Reading the interface of a helical minibinder against a Flavobacteriaceae histidine kinase

The target is a histidine kinase from Flavobacteriaceae, possibly just one domain of it, and the binder is a 67-residue miniprotein.

Target sequence: MKHYENAISKFHRSLELNPIPLLSWDFSLTNFGNYCKYQNDIDTLDAIAKNNSWALQPEFKKELQEKEQIIVVTDATLKIVHATKNIFDMNGYTLNEIVGKRPKMFQGKDTDKNTIAAISEAVKNQLPFEARVLNYRKNGSEYWCDIKAQPLFDQNGKMVNFIAYEREVA

Starting design: MMSDEELLEFIKKTFELFMKQLKKIKDPKFKKKKKRAYIKYLRREKKKLKNNPEAVRTIEKMIKEVQ

Backbone model:
């Protein structure tokens, strides 16, 4: 009795031709499609976790695959080391344009300074935070961004990364 | 706007990770400093959720666990 989960491209075509298995596995098929879409991002995030010896992995796969939140990871100095590919649809930046830069690159003249100060305090104290931030796309237009972020620690208890889950809101 | 449920889920997940990290800290002065900072964070989150009594109760339990 064979499940369709392991035959990526044949499995996908088989499901298109046989709707009965599709109905039985609607949840699994949705997750399979998003898994394929974000596989490179997941592989990169897994590599970052391994290379930095994260003591515990957050559930970033769920945030990306099920909720399609944008994921941004920085190093301990807040330089961006990765952003998931769906960031392009939100703000027009490619990964190559943002790696090595700081998230302040997305802010602009009307970004609330009190919100940024609160984020800076949380980062200084290695604490989680959430905020709604006015950011700017590559083309200069404004967007509101909901951000949830947390520090990540290595096996010795040293903070090595920050991970942020982001989405555009109205 | 982030819902109360979404915020509380995030607080629960980050709390779980924090408590596991806290057990790995051996230096008692550093451990006390981390506890104090995290309790301050939890009190701020409790205030954001002040109109949700179940969320407040959950966060108050977390604060007791850190102490």
């Amino acid at each position: 009795m064979k499940h369709y989960e392991n035959a990526i491209s044949k499995f996908h075509r088989s499901l298109e031709l046989n709707p009965i298995p599709l109905l039985s596995w609607d949840f699994s098929l949705t997750n399979f499609g998003n898994y394929c879409k974000y596989q490179n991002d997941i592989d990169t995030l897994d590599a970052i976790a391994k290379n930095n010896s994260w003591a515990l992995q957050p559930e970033f796969k769920k945030e990306l695959q099920e909720k399609e939140q944008i994921i941004v990871v920085t190093d301990a100095t807040l330089k961006i080391v990765h952003a998931t590919k769906n960031i392009f649809d939100m703000n027009g930046y490619t990964l190559n344009e943002i790696v090595g830069k700081r998230p302040k690159m997305f802010q602009g003249k009307d970004t609330d300074k009190n919100t940024i100060a609160a984020i800076s305090e949380a980062v200084k104290n290695q604490l989680p935070f959430e905020a709604r931030v006015l950011n700017y796309r590559k083309n200069g237009s404004e967007y509101w961004c909901d951000i949830k972020a947390q520090p990540l620690f290595d096996q010795n208890g040293k903070m090595v990364n920050f991970i942020a889950y982001e989405r555009e809101v109205a | 706007m982030m819902s109360d449920e979404e915020l509380l889920e995030f607080i629960k997940k980050t709390f779980e990770l924090f408590m596991k990290q806290l057990k790995k800290i051996k230096d008692p002065k550093f451990k006390k400093k981390k506890k104090r900072a995290y309790i301050k964070y939890l009190r701020r989150e409790k205030k954001k959720l002040k109109n949700n009594p179940e969320a407040v109760r959950t966060i108050e339990k977390m604060i007791k666990e850190v102490q």

Two binder helices lie against the target's strands and neighbouring loops. On helix 1, Phe10 rests on the target's Pro128, Lys148 and Ala149, Thr14 meets Pro128 and Gln150, and Leu17 and Lys20 reach Leu56. On helix 2, Tyr38 and Tyr41 cover the target's Leu127 and Pro128. Salt bridges surround these contacts, joining binder Glu6, Glu9, Lys13 and Lys48 to target Arg167, Lys67, Glu59 and Glu130, respectively.

All structures and binding effects here are inferred by computation, and none has been observed experimentally.

1. L7F/K48P ranks far lower than the starting design. Leu7 on helix 1 and Lys48 on helix 2 both ordinarily meet the target's Glu130, one by packing and the other through a salt bridge. The mutant cannot be placed reliably, so its contacts are unknown. Proline removes the positive charge and tends to break helices, while phenylalanine needs more room than leucine. Either could be responsible.

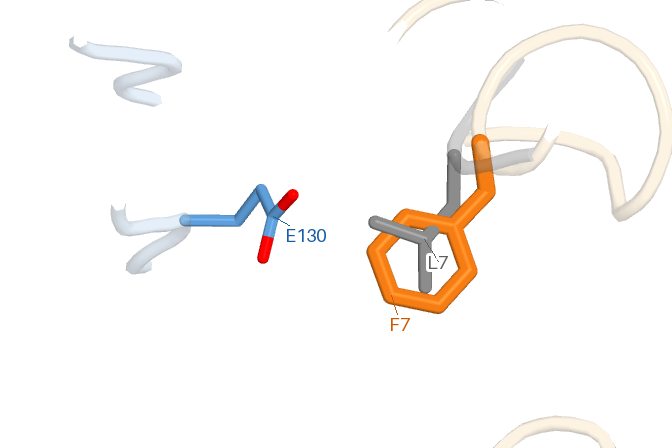
L7F beside target Glu130, with the old side chain in gray, the new one in orange and the target in blue. In every panel, a dashed line is a polar contact in that particular model; the description keeps to bonds found in a majority of the models.

2. E6Q/F10Q is predicted to impair binding severely. These helix 1 mutations take away the charge that pairs with the target's Arg167 and the ring that lies over Pro128, Lys148 and Ala149. No dependable binding geometry emerges. A flexible, polar glutamine is probably a poor substitute for a broad hydrophobic ring, though the neutralized glutamate may matter too.

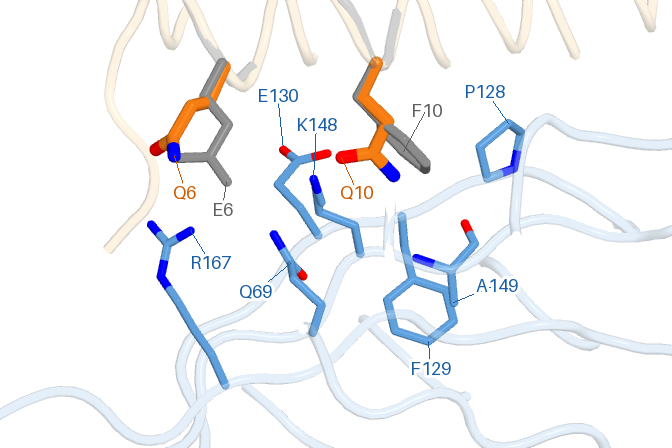
F10Q and E6Q laid onto the earlier design's pose, near target Pro128, Lys148, Ala149 and Arg167.

3. K24R/A37L comes out ahead in the prediction. Lys24 on helix 1 only grazes the target's Ala55 and Gln155, whereas arginine lies against Gln155 and hydrogen bonds to both its side chain and backbone. On helix 2, Ala37 hardly reaches the target's Leu127, but leucine contacts it along with Asn125. Arginine offers more hydrogen bond donors and leucine more nonpolar surface, so both plausibly tighten loose spots. Their shares cannot be separated, and both are carried forward in the best design so far.

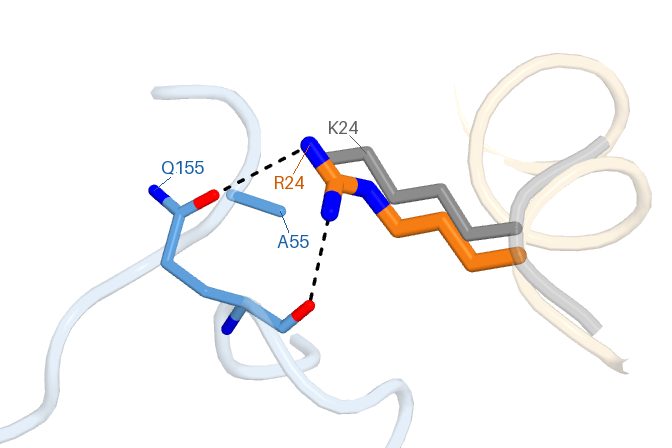
K24R with target Ala55 and Gln155.

4. M1S/K13E/Q21N ranks about level with the best design so far. At the binder's N-terminus, serine trades methionine's contact with the target's Arg132 for a hydrogen bond to Asp146. On helix 1, Asn21 keeps the contact with target Phe153. Glu13 loses the salt bridge to the target's Glu59 and sits near the like-charged Glu63, while binder Glu9 gains a bridge to Lys62. Gains and losses may cancel, and the mutant is not kept.

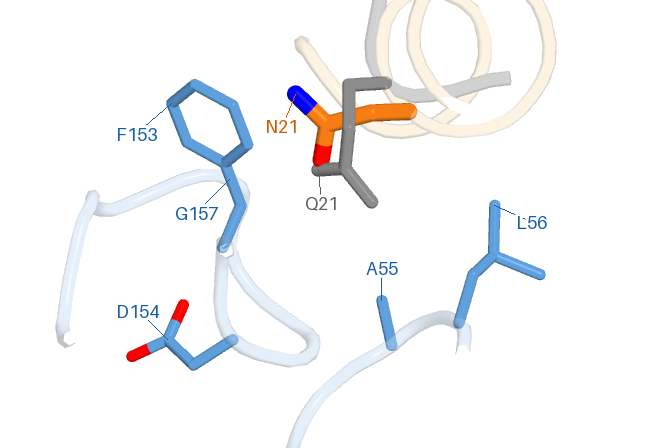
Q21N among target Ala55, Leu56, Phe153, Asp154 and Gly157.

5. M1I/E6L/E9N is expected to reduce affinity sharply. Along with changing the terminal residue that touches the target's Arg132, it removes the helix 1 acids that pair with Arg167 and Lys67. The mutant's position on the target is uncertain. Neither leucine nor asparagine can form a salt bridge, so lost charge pairing is a reasonable suspect.

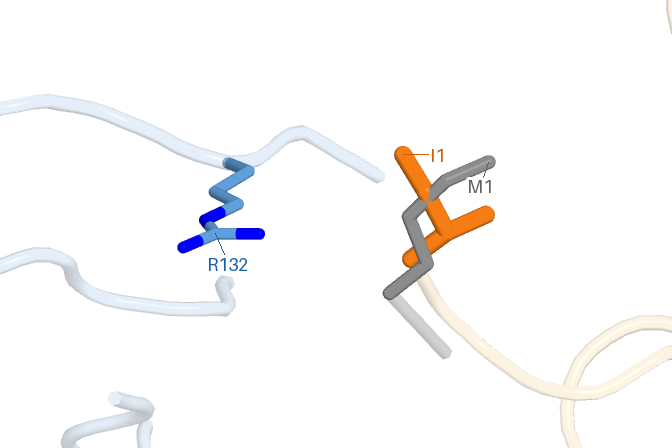
M1I next to target Arg132.

6. With E9Y/T14L/Y41I, the design falls far behind in the prediction. Glu9 gives up the charge that pairs with the target's Lys67, Thr14 grows larger beside Pro128 and Gln150, and helix 2 loses a ring over Leu127 and Pro128. There is no trustworthy model of the new contacts. Reshaping both helices where they meet Pro128 may spoil the fit, even with hydrophobic replacements.

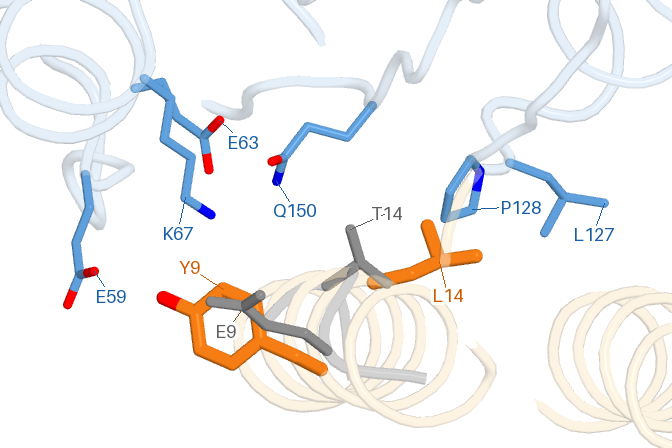
T14L and E9Y laid onto the earlier design's pose, near target Glu63, Lys67, Pro128 and Gln150.

7. K13E/L17N leaves predicted binding essentially unchanged. On helix 1, Glu13 replaces the salt bridge to the target's Glu59 with a hydrogen bond to its backbone and a contact with Pro58, although Glu63 is close. Asn17 still touches the target's Leu56 and adds hydrogen bonds to Gln150 and the Pro151 backbone. Binder Glu9 again finds Lys62, and Phe10 gains Tyr165 but loses Pro128. The new hydrogen bonds may only repay the cost of burying polar groups, and neither mutation is retained.

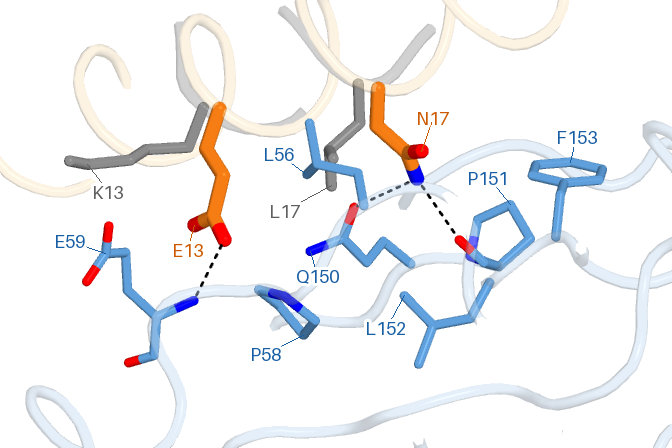
K13E and L17N with target Leu56, Pro58, Glu59, Gln150 and Pro151.

8. K20I/K34L ranks much lower. Ile20 on helix 1 still touches the target's Leu56, but Leu34 on helix 2 cannot make lysine's hydrogen bond to Gln126 and only brushes that residue. That loss is the visible change, though it may not explain so large a drop. Putting nonpolar side chains in place of two lysines could have costs the contacts do not show.

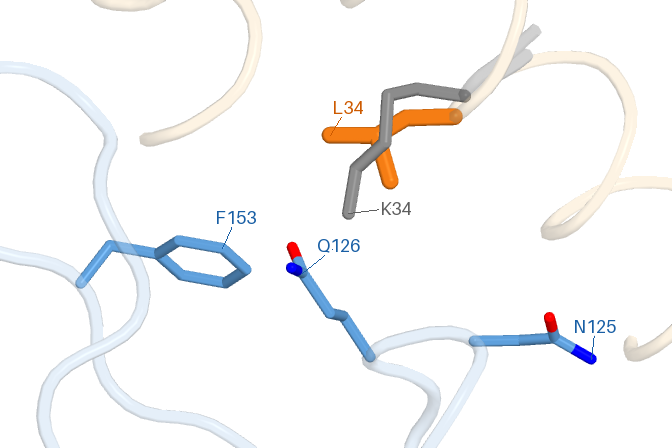
K34L near target Asn125, Gln126 and Phe153.

9. K40Q/E45D makes no appreciable difference to the ranking. On helix 2, Gln40 drops a marginal contact with the target's Glu121, and Asp45 stays near the like-charged Glu130, just as glutamate does. Elsewhere, the backbone of binder Met2 bonds to Asp146, and Phe10 adds contacts with Glu130 and Tyr165. The mutations seem to change little that matters and are left behind.

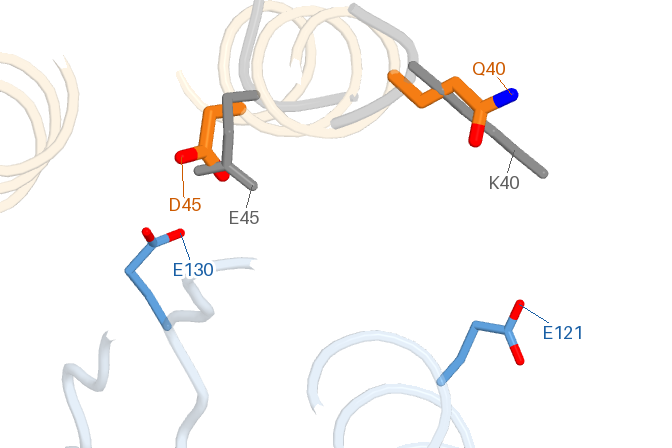
E45D and K40Q with target Glu130 and Glu121.

10. T14A/E45I is predicted to impair binding. Ala14 on helix 1 keeps the target's Pro128 but no longer reaches Gln150, which binder Phe10 now touches. Ile45 removes the apparent repulsion with the target's Glu130 while making almost no contact itself. Any electrostatic relief is seemingly outweighed, perhaps because alanine leaves the space at position 14 underfilled.

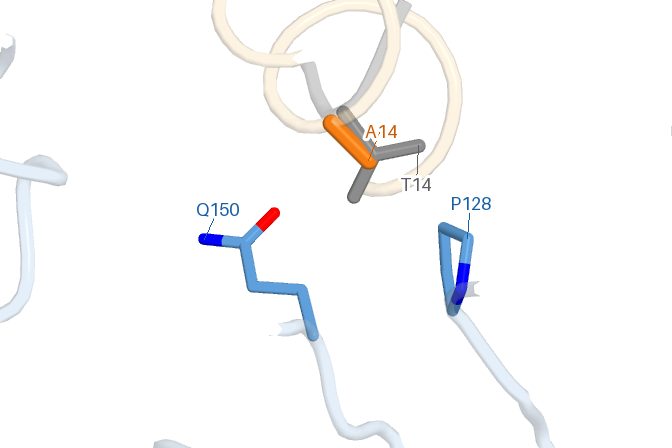
T14A against target Pro128 and Gln150.

11. M1Y/L7R comes out far behind in the prediction. The terminal Tyr1 still rests on the target's Arg132, and Arg7 on helix 1 replaces leucine's packing against Glu130 with a salt bridge. Those contacts look reasonable and do not explain the result. Since the mutant containing L7F also fares badly, leucine's size and shape may suit this spot, but neither substitution is tested alone.

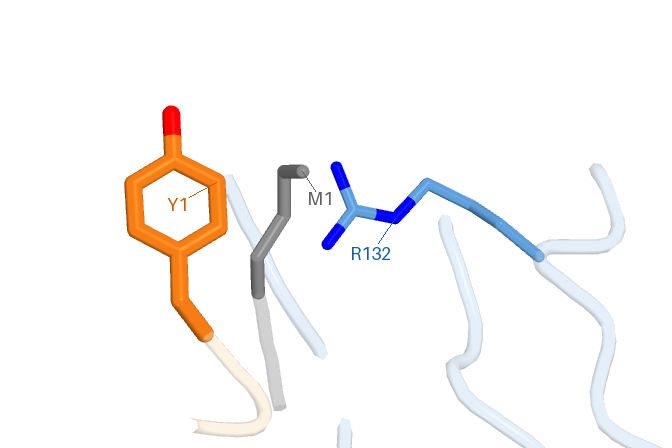
M1Y at target Arg132, with the old binder laid onto the new pose.

12. A large loss of affinity is expected for T14K/Q21L/L37S. It puts a long, charged side chain where Thr14 meets the target's Pro128 and Gln150, changes the helix 1 residue facing Phe153, and shrinks the helix 2 leucine that covers Asn125 and Leu127. The complex cannot be modelled with confidence. Crowding at position 14 and lost nonpolar contact at position 37 are both plausible causes.

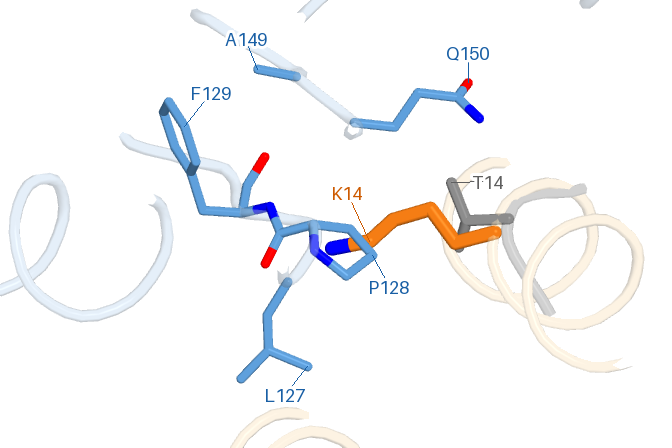
T14K laid onto the earlier design's pose, near target Leu127, Pro128, Ala149 and Gln150.

13. R44Q/E45L ranks far below the best design so far. On helix 2, Arg44 has only a glancing contact with the target's Glu121, and Glu45 sits near the like-charged Glu130. The mutant yields no convincing placement, which those contacts do little to explain. The two charged residues might support the binder's own helix or solubility, or contribute longer-range electrostatics.

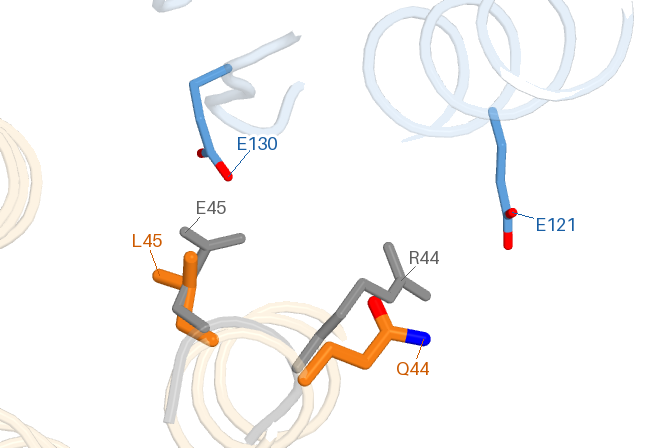
E45L and R44Q laid onto the earlier design's pose, near target Glu130 and Glu121.

14. E9D/L37I/E45A is expected to reduce affinity. The shorter Asp9 on helix 1 loses the bridge to the target's Lys67 and lies near Glu63 instead. On helix 2, Ile37 retains target Asn125 and Leu127, while Ala45 has no lasting contact. New hydrogen bonds from binder Glu6 to Gln69 and Tyr41 to Glu130, plus a Phe10 contact with Glu130, do not make up the difference. Position 9 may need glutamate's reach as well as its charge.

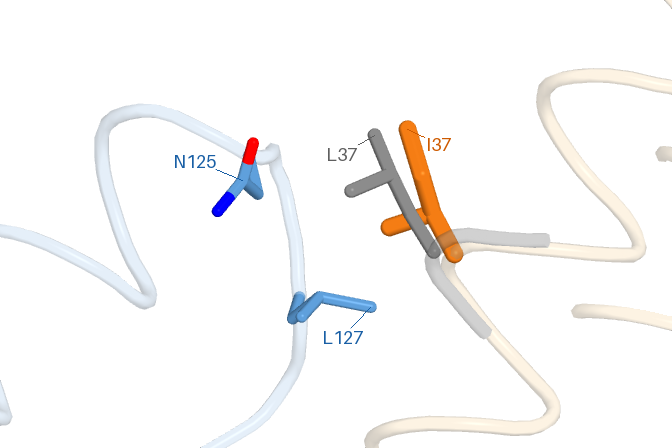
L37I beside target Asn125 and Leu127.

15. F10A/Q21H/Y38I is predicted to impair binding greatly. It removes the helix 1 ring over the target's Pro128, Lys148 and Ala149 and the helix 2 ring over Leu127 and Pro128, and it changes the residue facing Phe153. No reliable arrangement is found. Stripping so much aromatic surface from around Pro128 is the likeliest cause, although the three mutations cannot be disentangled.

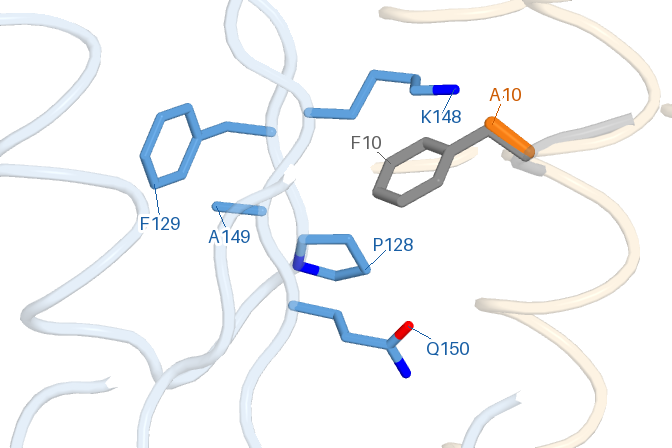
F10A laid onto the earlier design's pose, near target Pro128, Phe129, Lys148 and Ala149.

16. K13E/K20N/Q21N ranks higher and is carried forward. All three mutations lie on helix 1. Glu13 gives up the salt bridge but nestles against the target's Pro58 and Glu59 and bonds to the Glu59 backbone, despite nearby Glu63. Asn20 and Asn21 preserve the contacts with target Leu56 and Phe153. Binder Glu9 adds Lys62, as in every mutant with K13E, while Phe10 adds Tyr165 and Glu16 reaches Leu56. Shorter side chains may let the helix settle more closely. K13E and Q21N also appear in mutant 4, which only ties, but that one carries M1S, so K20N cannot take sole credit.

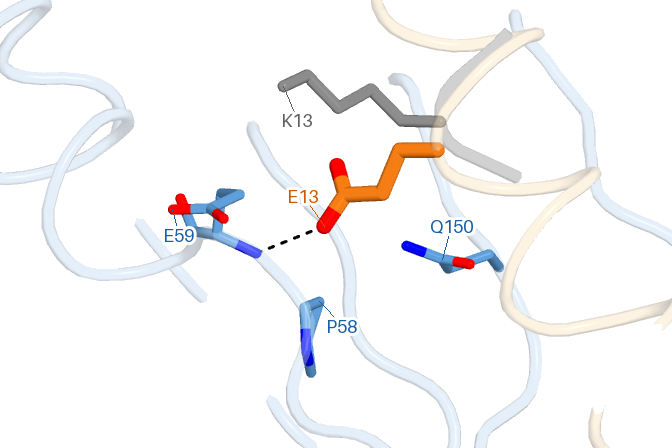
K13E with target Pro58, Glu59 and Gln150.

The best design overall carries K13E/K20N/Q21N/K24R/A37L. It ranks far higher than the start, and its interface is predicted with confidence.

Final design: MMSDEELLEFIKETFELFMNNLKRIKDPKFKKKKKRLYIKYLRREKKKLKNNPEAVRTIEKMIKEVQ

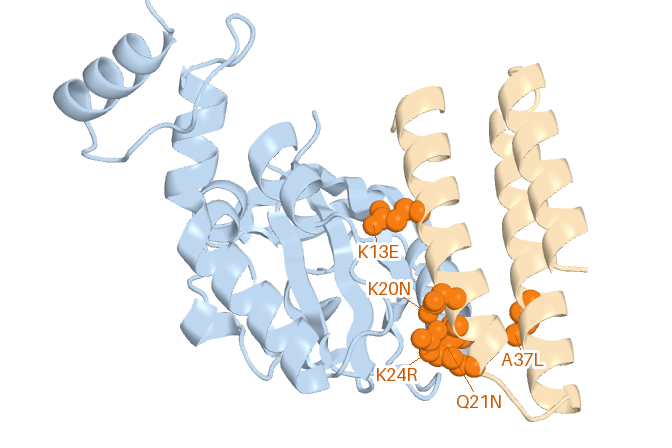
The whole final complex, with the target in pale blue, the binder in pale orange and the side chains that differ from the start as orange spheres.

Because every mutant combines mutations, the preferences at single positions remain inferences. The predictions favor close packing around the target's Leu127 and Pro128, supplied by aromatic rings at binder positions 10, 38 and 41, a compact threonine at 14 and a leucine at 37. They also favor keeping Leu7 against the target's Glu130.

Around that centre, the favored binder has glutamates at 6 and 9 facing the target's Lys148, Arg167, Lys62 and Lys67, and lysine at 48 facing Glu130. Hydrogen bond donors at 24 and 34 serve the target's Gln155 and Gln126. Along the target's Leu56, Pro58 and Phe153, the preferred combination is Glu13, Asn20 and Asn21, with Leu17 retained.

The predictions argue against removing the central rings, resizing Thr14, neutralizing or shortening the helix 1 acids at 6 and 9, and putting proline in helix 2. They also discourage swapping the charged residues at 20, 34 and 45 for nonpolar ones. Even the awkward-looking acid at binder position 45 appears worth keeping, since every mutant that removes its charge ranks lower.